# Substitutions in a minibinder against a bacterial transcriptional regulator

The target was a bacterial transcriptional regulator, possibly just one domain of the protein. Its binding site was a mostly helical surface of hydrophobic and charged side chains.

Target sequence: MINAETRREVLSRLKRIEGQVQGIQRMVAEDKYCVDILLQVSAVKGALEQVSKRLLGQHIESCVAEAFTAGDDRERERKIEELLEVFSRFGRTGR

Starting 80-residue minibinder: DALLVLQLIAAIFRQLQSSNQTFAEAVYAAGRELGVSEADTERAIRRMRRHGIDLDGSGDSPDDDENLARIIRVLRELLR

A model of the two together, with the target as the first chain:
């Protein structure tokens, strides 16, 4: 579950990204220079990557917090396995 | 020791996000944070290098996320 602080930050960043995408739409509609559009697309991709890393960081902290209440090491090991799968899946975002 | 592994994962991730550190530097910093001896940390680093893990990267490329998973697997084996 996402805590309130992370939710606020992520929503704020996503709102800014929404504006950037709308800006790209206008540049395309106005037939702006292609390379300028590509630079803006690249900036949006970087901003989304930062959102992804923030969410992943908070998820990892939640796994640690839950590990303190776990009854045995098998549950803790399952959390480690989950994180390994997450890093493999989301660390290789299709750039 | 699974709890320690989880704590190390969190610490390493924080180090890589908050500073321009190499993977090796992040592992050392996480070890210090959690009270792992420098000798044990050095042993883990040597084992990671034997597995072919490039610890001199800084976590900014797509390949660096796979390195994190590989680092965690070695730590898990050594701290089980």
């Amino acid at each position: 579950m996402i805590n309130a602080e992370t939710r606020r930050e992520v929503l704020s960043r996503l709102k800014r990204i929404e504006g950037q995408v709308q800006g790209i739409q206008r540049m395309v509609a106005e037939d702006k220079y292609c390379v300028d559009i590509l630079l803006q697309v690249s900036a949006v991709k970087g901003a989304l990557e930062q959102v992804s890393k923030r969410l992943l960081g908070q998820h990892i902290e939640s796994c640690v917090a839950e590990a303190f209440t776990a009854g045995d090491d098998r549950e803790r090991e399952r959390k480690i396995e989950e994180l390994l799968e997450v890093f493999s899946r989301f660390g290789r975002t299709g750039r | 020791d699974a709890l320690l592994v989880l704590q190390l994962i969190a610490a390493i991730f924080r180090q890589l996000q908050s500073s321009n550190q190499t993977f090796a530097e992040a592992v050392y910093a996480a070890g210090r944070e959690l009270g792992v001896s420098e000798a044990d940390t050095e042993r883990a680093i040597r084992r990671m290098r034997r597995h072919g893990i490039d610890l001199d990267g800084s976590g900014d490329s797509p390949d660096d996320d796979e390195n994190l998973a590989r680092i965690i697997r070695v730590l898990r084996e050594l701290l089980r």

Nothing here was measured: all structures and binding effects were computational predictions. Each mutant was built from and compared with the incumbent, the best design up to that point.

## I9L, F13Y, Q17M and F23I

Computed binding went down with these four substitutions. In binder helix 1, L9 traded target L83 for I60, Y13 added a hydrogen bond to the target K53 backbone, and M17 stayed against K53. Binder position 23 made no steady contact either way. Binder L6 also lost target R76 and K79, but no single cause was isolated.

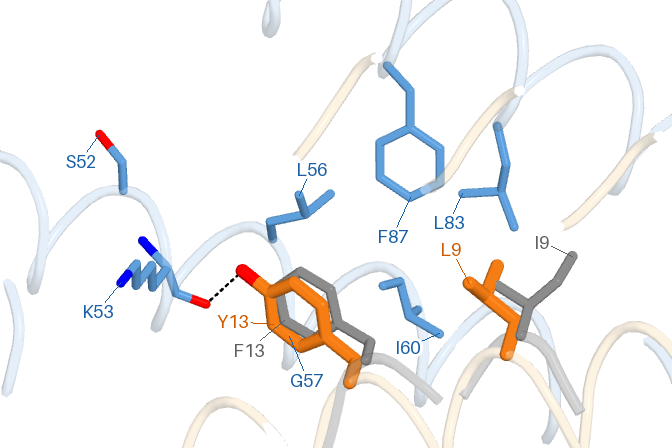
F13Y and I9L near target K53, I60 and F87, with old side chains gray, new ones orange and target residues blue. Dashes in these pictures mark polar contacts in a single prediction; some don't hold up in repeat predictions, and the text doesn't count them.

## L6F, I9P, L68Y and I72L

This set was predicted to be strongly deleterious, leaving no reliable complex. All four original residues, in helices 1 and 4, had touched the hydrophobic patch around target I80, L83, L84 and F87. Proline lacks a backbone NH and may have disrupted helix 1.

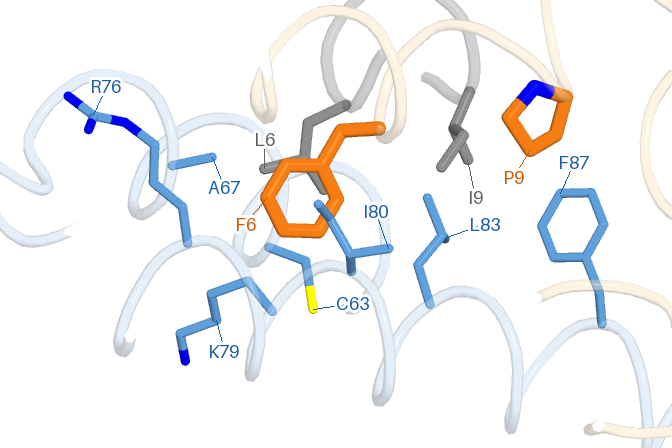
L6F and I9P near target I80, L83 and F87.

## V5T, F13Q and Q21V

Together, these lowered computed binding. T5 still touched target I80, and loop position 21 stayed off the interface. F13 had covered target L56, G57 and I60, whereas Q13 reached only I60, so lost hydrophobic coverage was a plausible cause.

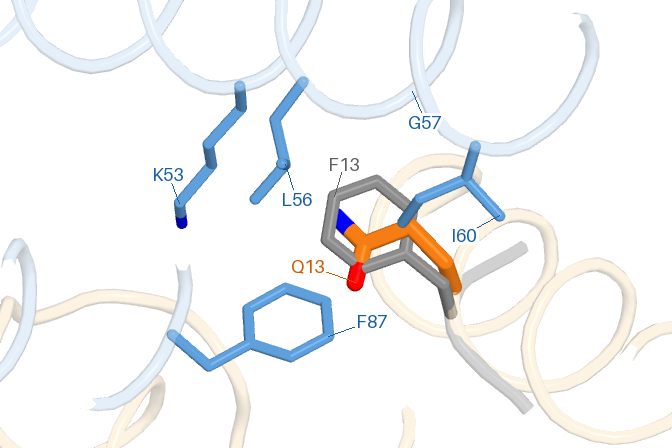
F13Q beside target L56, G57 and I60.

## I9W

I9W alone sent computed binding sharply down, and the binding mode became uncertain. Isoleucine had fitted against target L83 and F87, probably in a space too small for an indole ring.

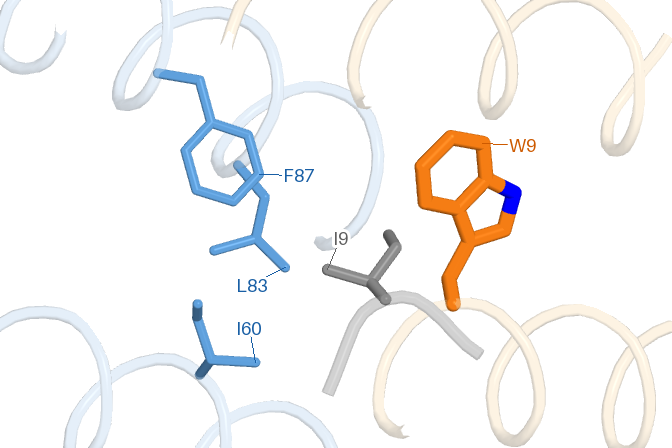
I9W overlaid on the earlier pose, near target I60, L83 and F87.

## R76V

The prediction for R76V was severely deleterious, with no dependable placement. From helix 4, the binder's arginine had formed salt bridges with target E77 and E81 while lying against I80. Valine offered neither charge nor reach, and its branched shape is less suited to helices.

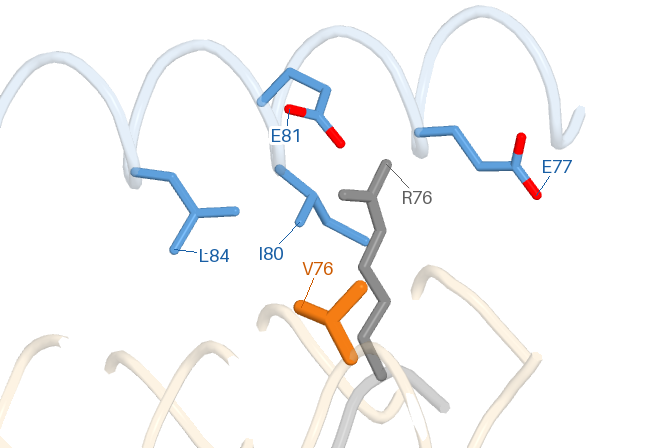
R76V near target E77, I80 and E81.

## D1Q, A10V and R14F

Computed binding fell steeply for this mutant, which could not be confidently placed. Binder D1 had grazed target D73, and A10 had grazed I60, E61 and V64. R14F removed a salt bridge to target E61, though crowding by V10 could also have mattered.

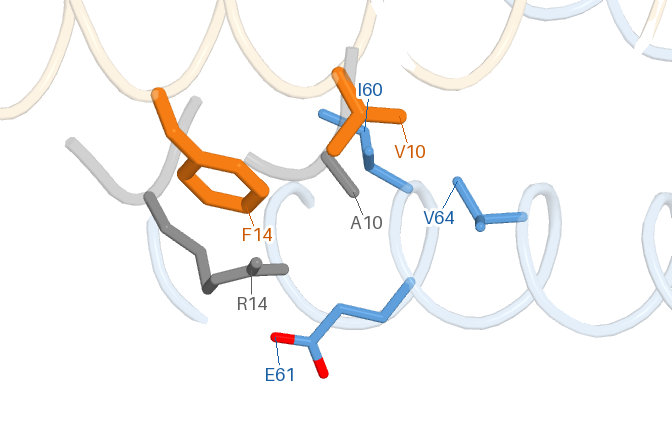
A10V and R14F near target I60, E61 and V64.

## I72L

I72L was predicted to be beneficial and became the incumbent. Isoleucine had touched target L84 and F87, and leucine reached I80 and L83 as well. Branching one carbon farther from the backbone apparently filled the patch better, even though binder I9 lost L83 and two other helix 1 contacts disappeared.

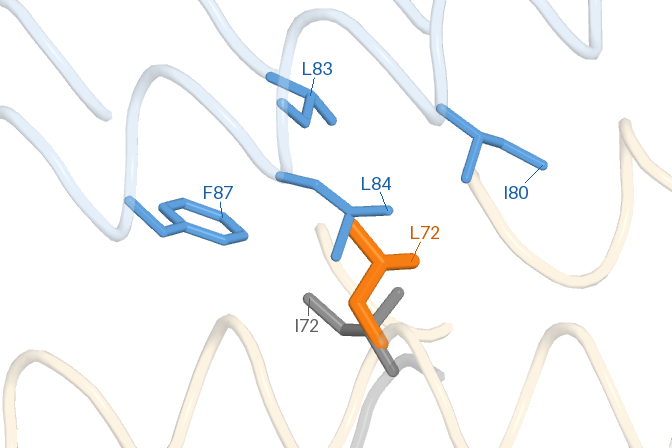
I72L among target I80, L83, L84 and F87.

## Q7H, R14Q and L68V

These substitutions cut computed binding heavily and left the pose unresolved. Binder Q7 had only brushed target V64. The likelier liabilities were R14Q, which removed the charge facing target E61, and L68V, which shortened a side chain resting on F87.

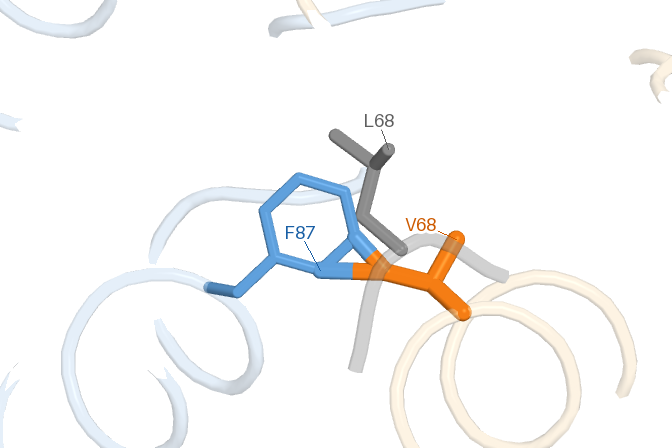
L68V beside target F87.

## A2W, L3S, A10V and E66P

A large drop in computed binding followed, without a credible complex. W2 and V10 added bulk near target R76 and V64, respectively. S3 replaced a leucine contacting target A67, F68 and R76, while P66 put proline in helix 4 and removed a salt bridge to target R92. Any could have contributed.

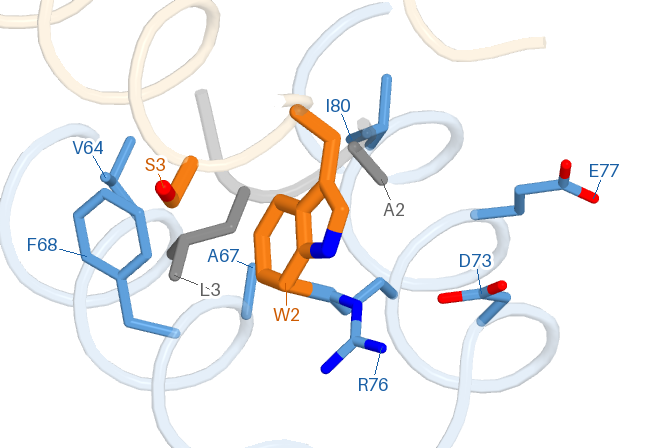
A2W and L3S near target A67, F68 and R76.

## G59Q, A69L, L72Q and R76K

This combination was predicted to be highly deleterious, and its placement was unreliable. Binder G59 and A69 had made only marginal contacts, and K76 retained a positive charge. Q72 was the chief suspect, putting a polar amide where leucine had met four hydrophobic target residues.

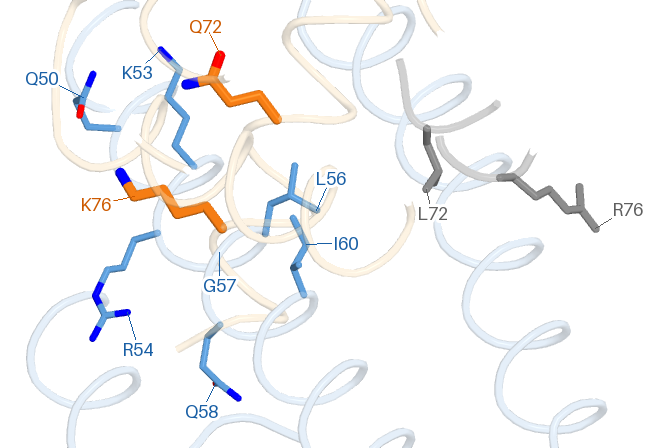
L72Q and R76K overlaid on the earlier pose, with target K53, L56 and I60 drawn.

## I9V, G59D, E66D and R76N

On balance, computed binding went down. V9 kept target F87, and loop residue D59 gained a salt bridge to target K53. However, D66 lost target R92, and N76 kept I80 but neither glutamate. Those salt bridges probably helped, although the complex could still be modelled without them.

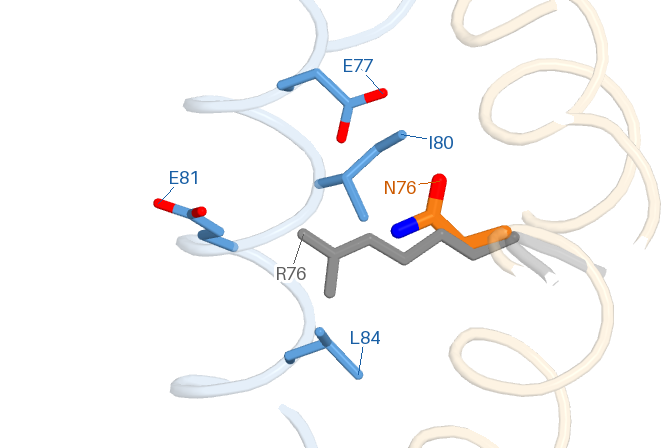
R76N near target E77, I80 and E81.

## A2P

On its own, A2P was predicted to be deleterious. At the start of helix 1, proline added target D73 and E77 to alanine's contact with R76, and further contacts appeared elsewhere. Those gains did not explain the decline.

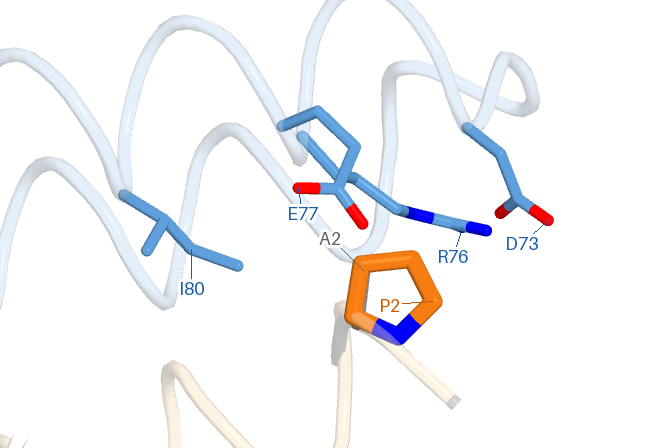
A2P near target D73, R76 and E77.

## L72W

With L72W, computed binding plunged and no convincing pose remained. Tryptophan presumably overfilled the space that leucine had occupied among target I80, L83, L84 and F87.

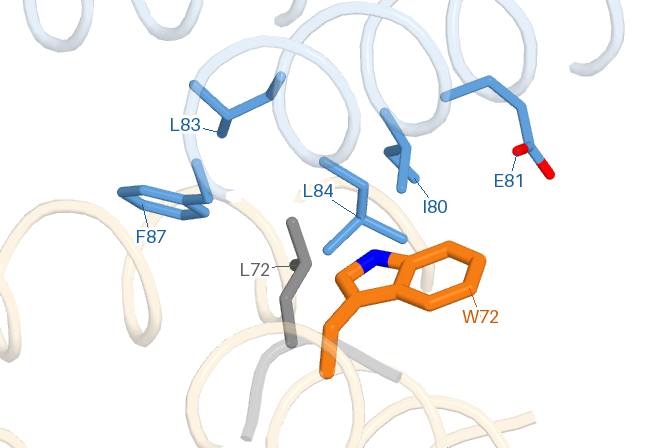
L72W among target I80, L83, L84 and F87.

## L68I

L68I reduced computed binding. Both isomers touched target F87, and binder G59, D64 and A69 even gained contacts. The contacts left this result unexplained, though isoleucine's branching may have suited this helical position less well.

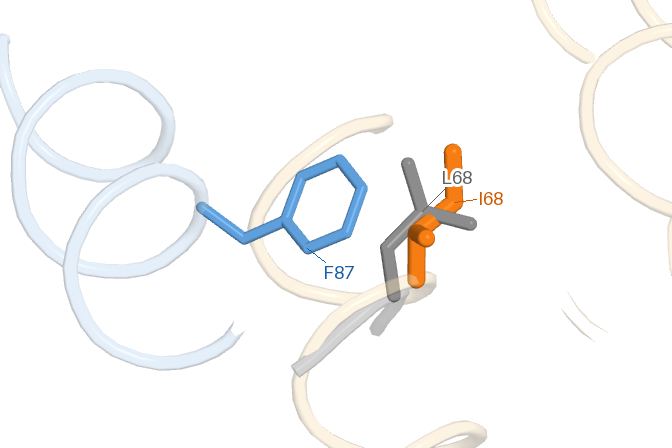
L68I beside target F87.

## F13E, G59E and P62Q

The predicted effect was strongly deleterious, with no trustworthy binding mode. Binder loop residues G59 and P62 had only skimmed target K53 and R95. F13E replaced the ring covering target L56, G57 and I60 with a carboxylate, which would probably be costly to bury.

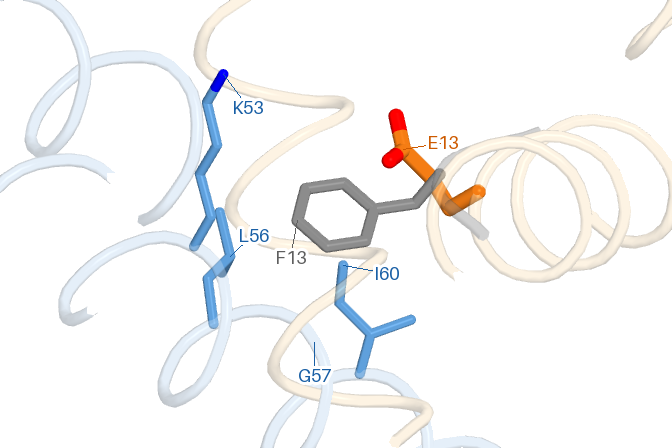
F13E overlaid on the earlier pose, near target L56, G57 and I60.

## A2P, D65Y, L68M and A69E

Computed binding went up, and all four substitutions entered the incumbent. In helix 4, D65 had touched target G91, whereas Y65 hydrogen-bonded to E49 and lay against L56, F87 and F90. M68 kept target F87, E69 settled against F87 and S88, and P2 again reached D73 and E77. Binder G59 and D64 also engaged target K53.

Tyrosine was a plausible driver, supplying a ring for the hydrophobic surface and a hydroxyl for the nearby acid, but it was never tested alone.

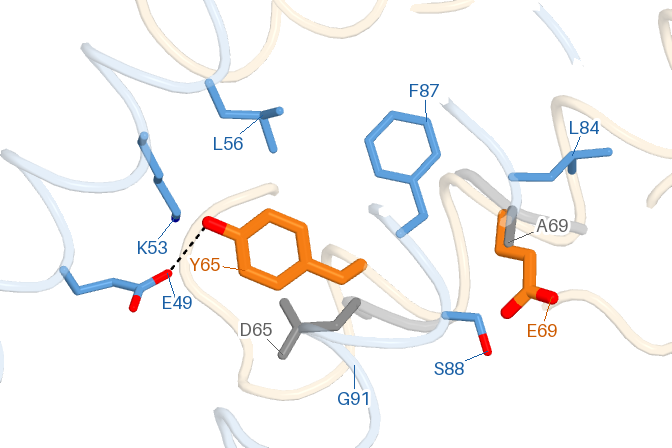
D65Y and A69E near target E49, L56, F87 and S88.

## L3A, E69Q, L72R and R76E

These four were predicted to be very deleterious, leaving the complex ill-defined. A3 shortened the side chain facing target A67 and F68, and Q69 removed a charge beside S88. More drastically, R72 brought charge to the hydrophobic patch, and E76 risked repulsion from target E77 and E81.

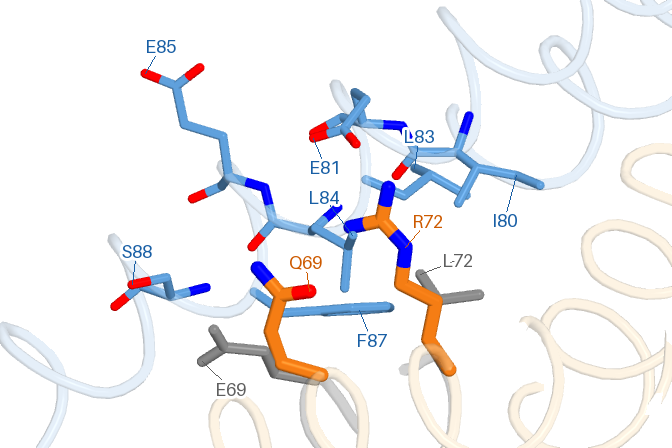
L72R and E69Q overlaid on the earlier pose, near target L84, F87 and S88.

## I9L, F13Y and D64F

This trio was predicted to be beneficial and replaced the incumbent. L9 stayed on target F87, while Y13 kept L56, G57 and I60 and hydrogen-bonded to the K53 backbone. In helix 4, F64 exchanged aspartate's salt bridge for nonpolar packing against target K53. I9L and F13Y had also appeared in the first, unfavorable mutant, so their value may have depended on the accompanying substitutions.

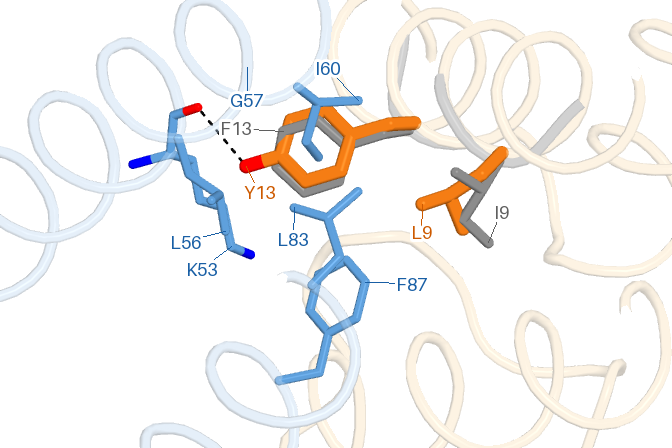
F13Y and I9L near target K53, L56, I60 and F87.

## What the target wants from a binder

The last mutant was the best overall, carrying A2P, I9L, F13Y, D64F, D65Y, L68M, A69E and I72L. Its interface was confidently modelled, and its computed binding was far better than at the start.

Final sequence: DPLLVLQLLAAIYRQLQSSNQTFAEAVYAAGRELGVSEADTERAIRRMRRHGIDLDGSGDSPDFYENMERILRVLRELLR

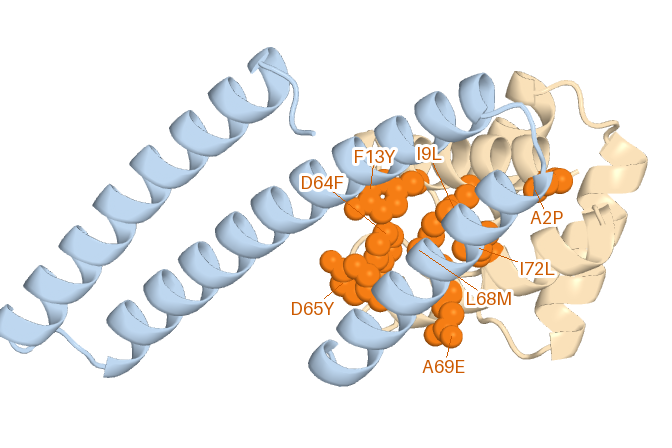
The final complex, with the target pale blue, the binder pale orange and substituted side chains as orange spheres.

The predictions favored medium-sized, nonpolar side chains at binder positions 9, 68 and 72, facing the patch around target F87. Leucine at 72 was the only isolated gain. Binder L3, V5 and L6 extended the packing to target F68 and I80.

Aromatic rings were favored at the edges, though only in combinations: binder Y13 over target L56 and I60, F64 against K53, and Y65 between E49 and F87. The best design also kept binder R14 and R76 opposite target E61 and E81, and E66 opposite R95.

The clearest things to avoid were tryptophan at binder 9 or 72, valine at 76 and isoleucine at 68. Combined mutants also argued against glutamine or charged residues at 13 and 72, and against proline inside helices. Extra contacts alone did not guarantee better predicted binding.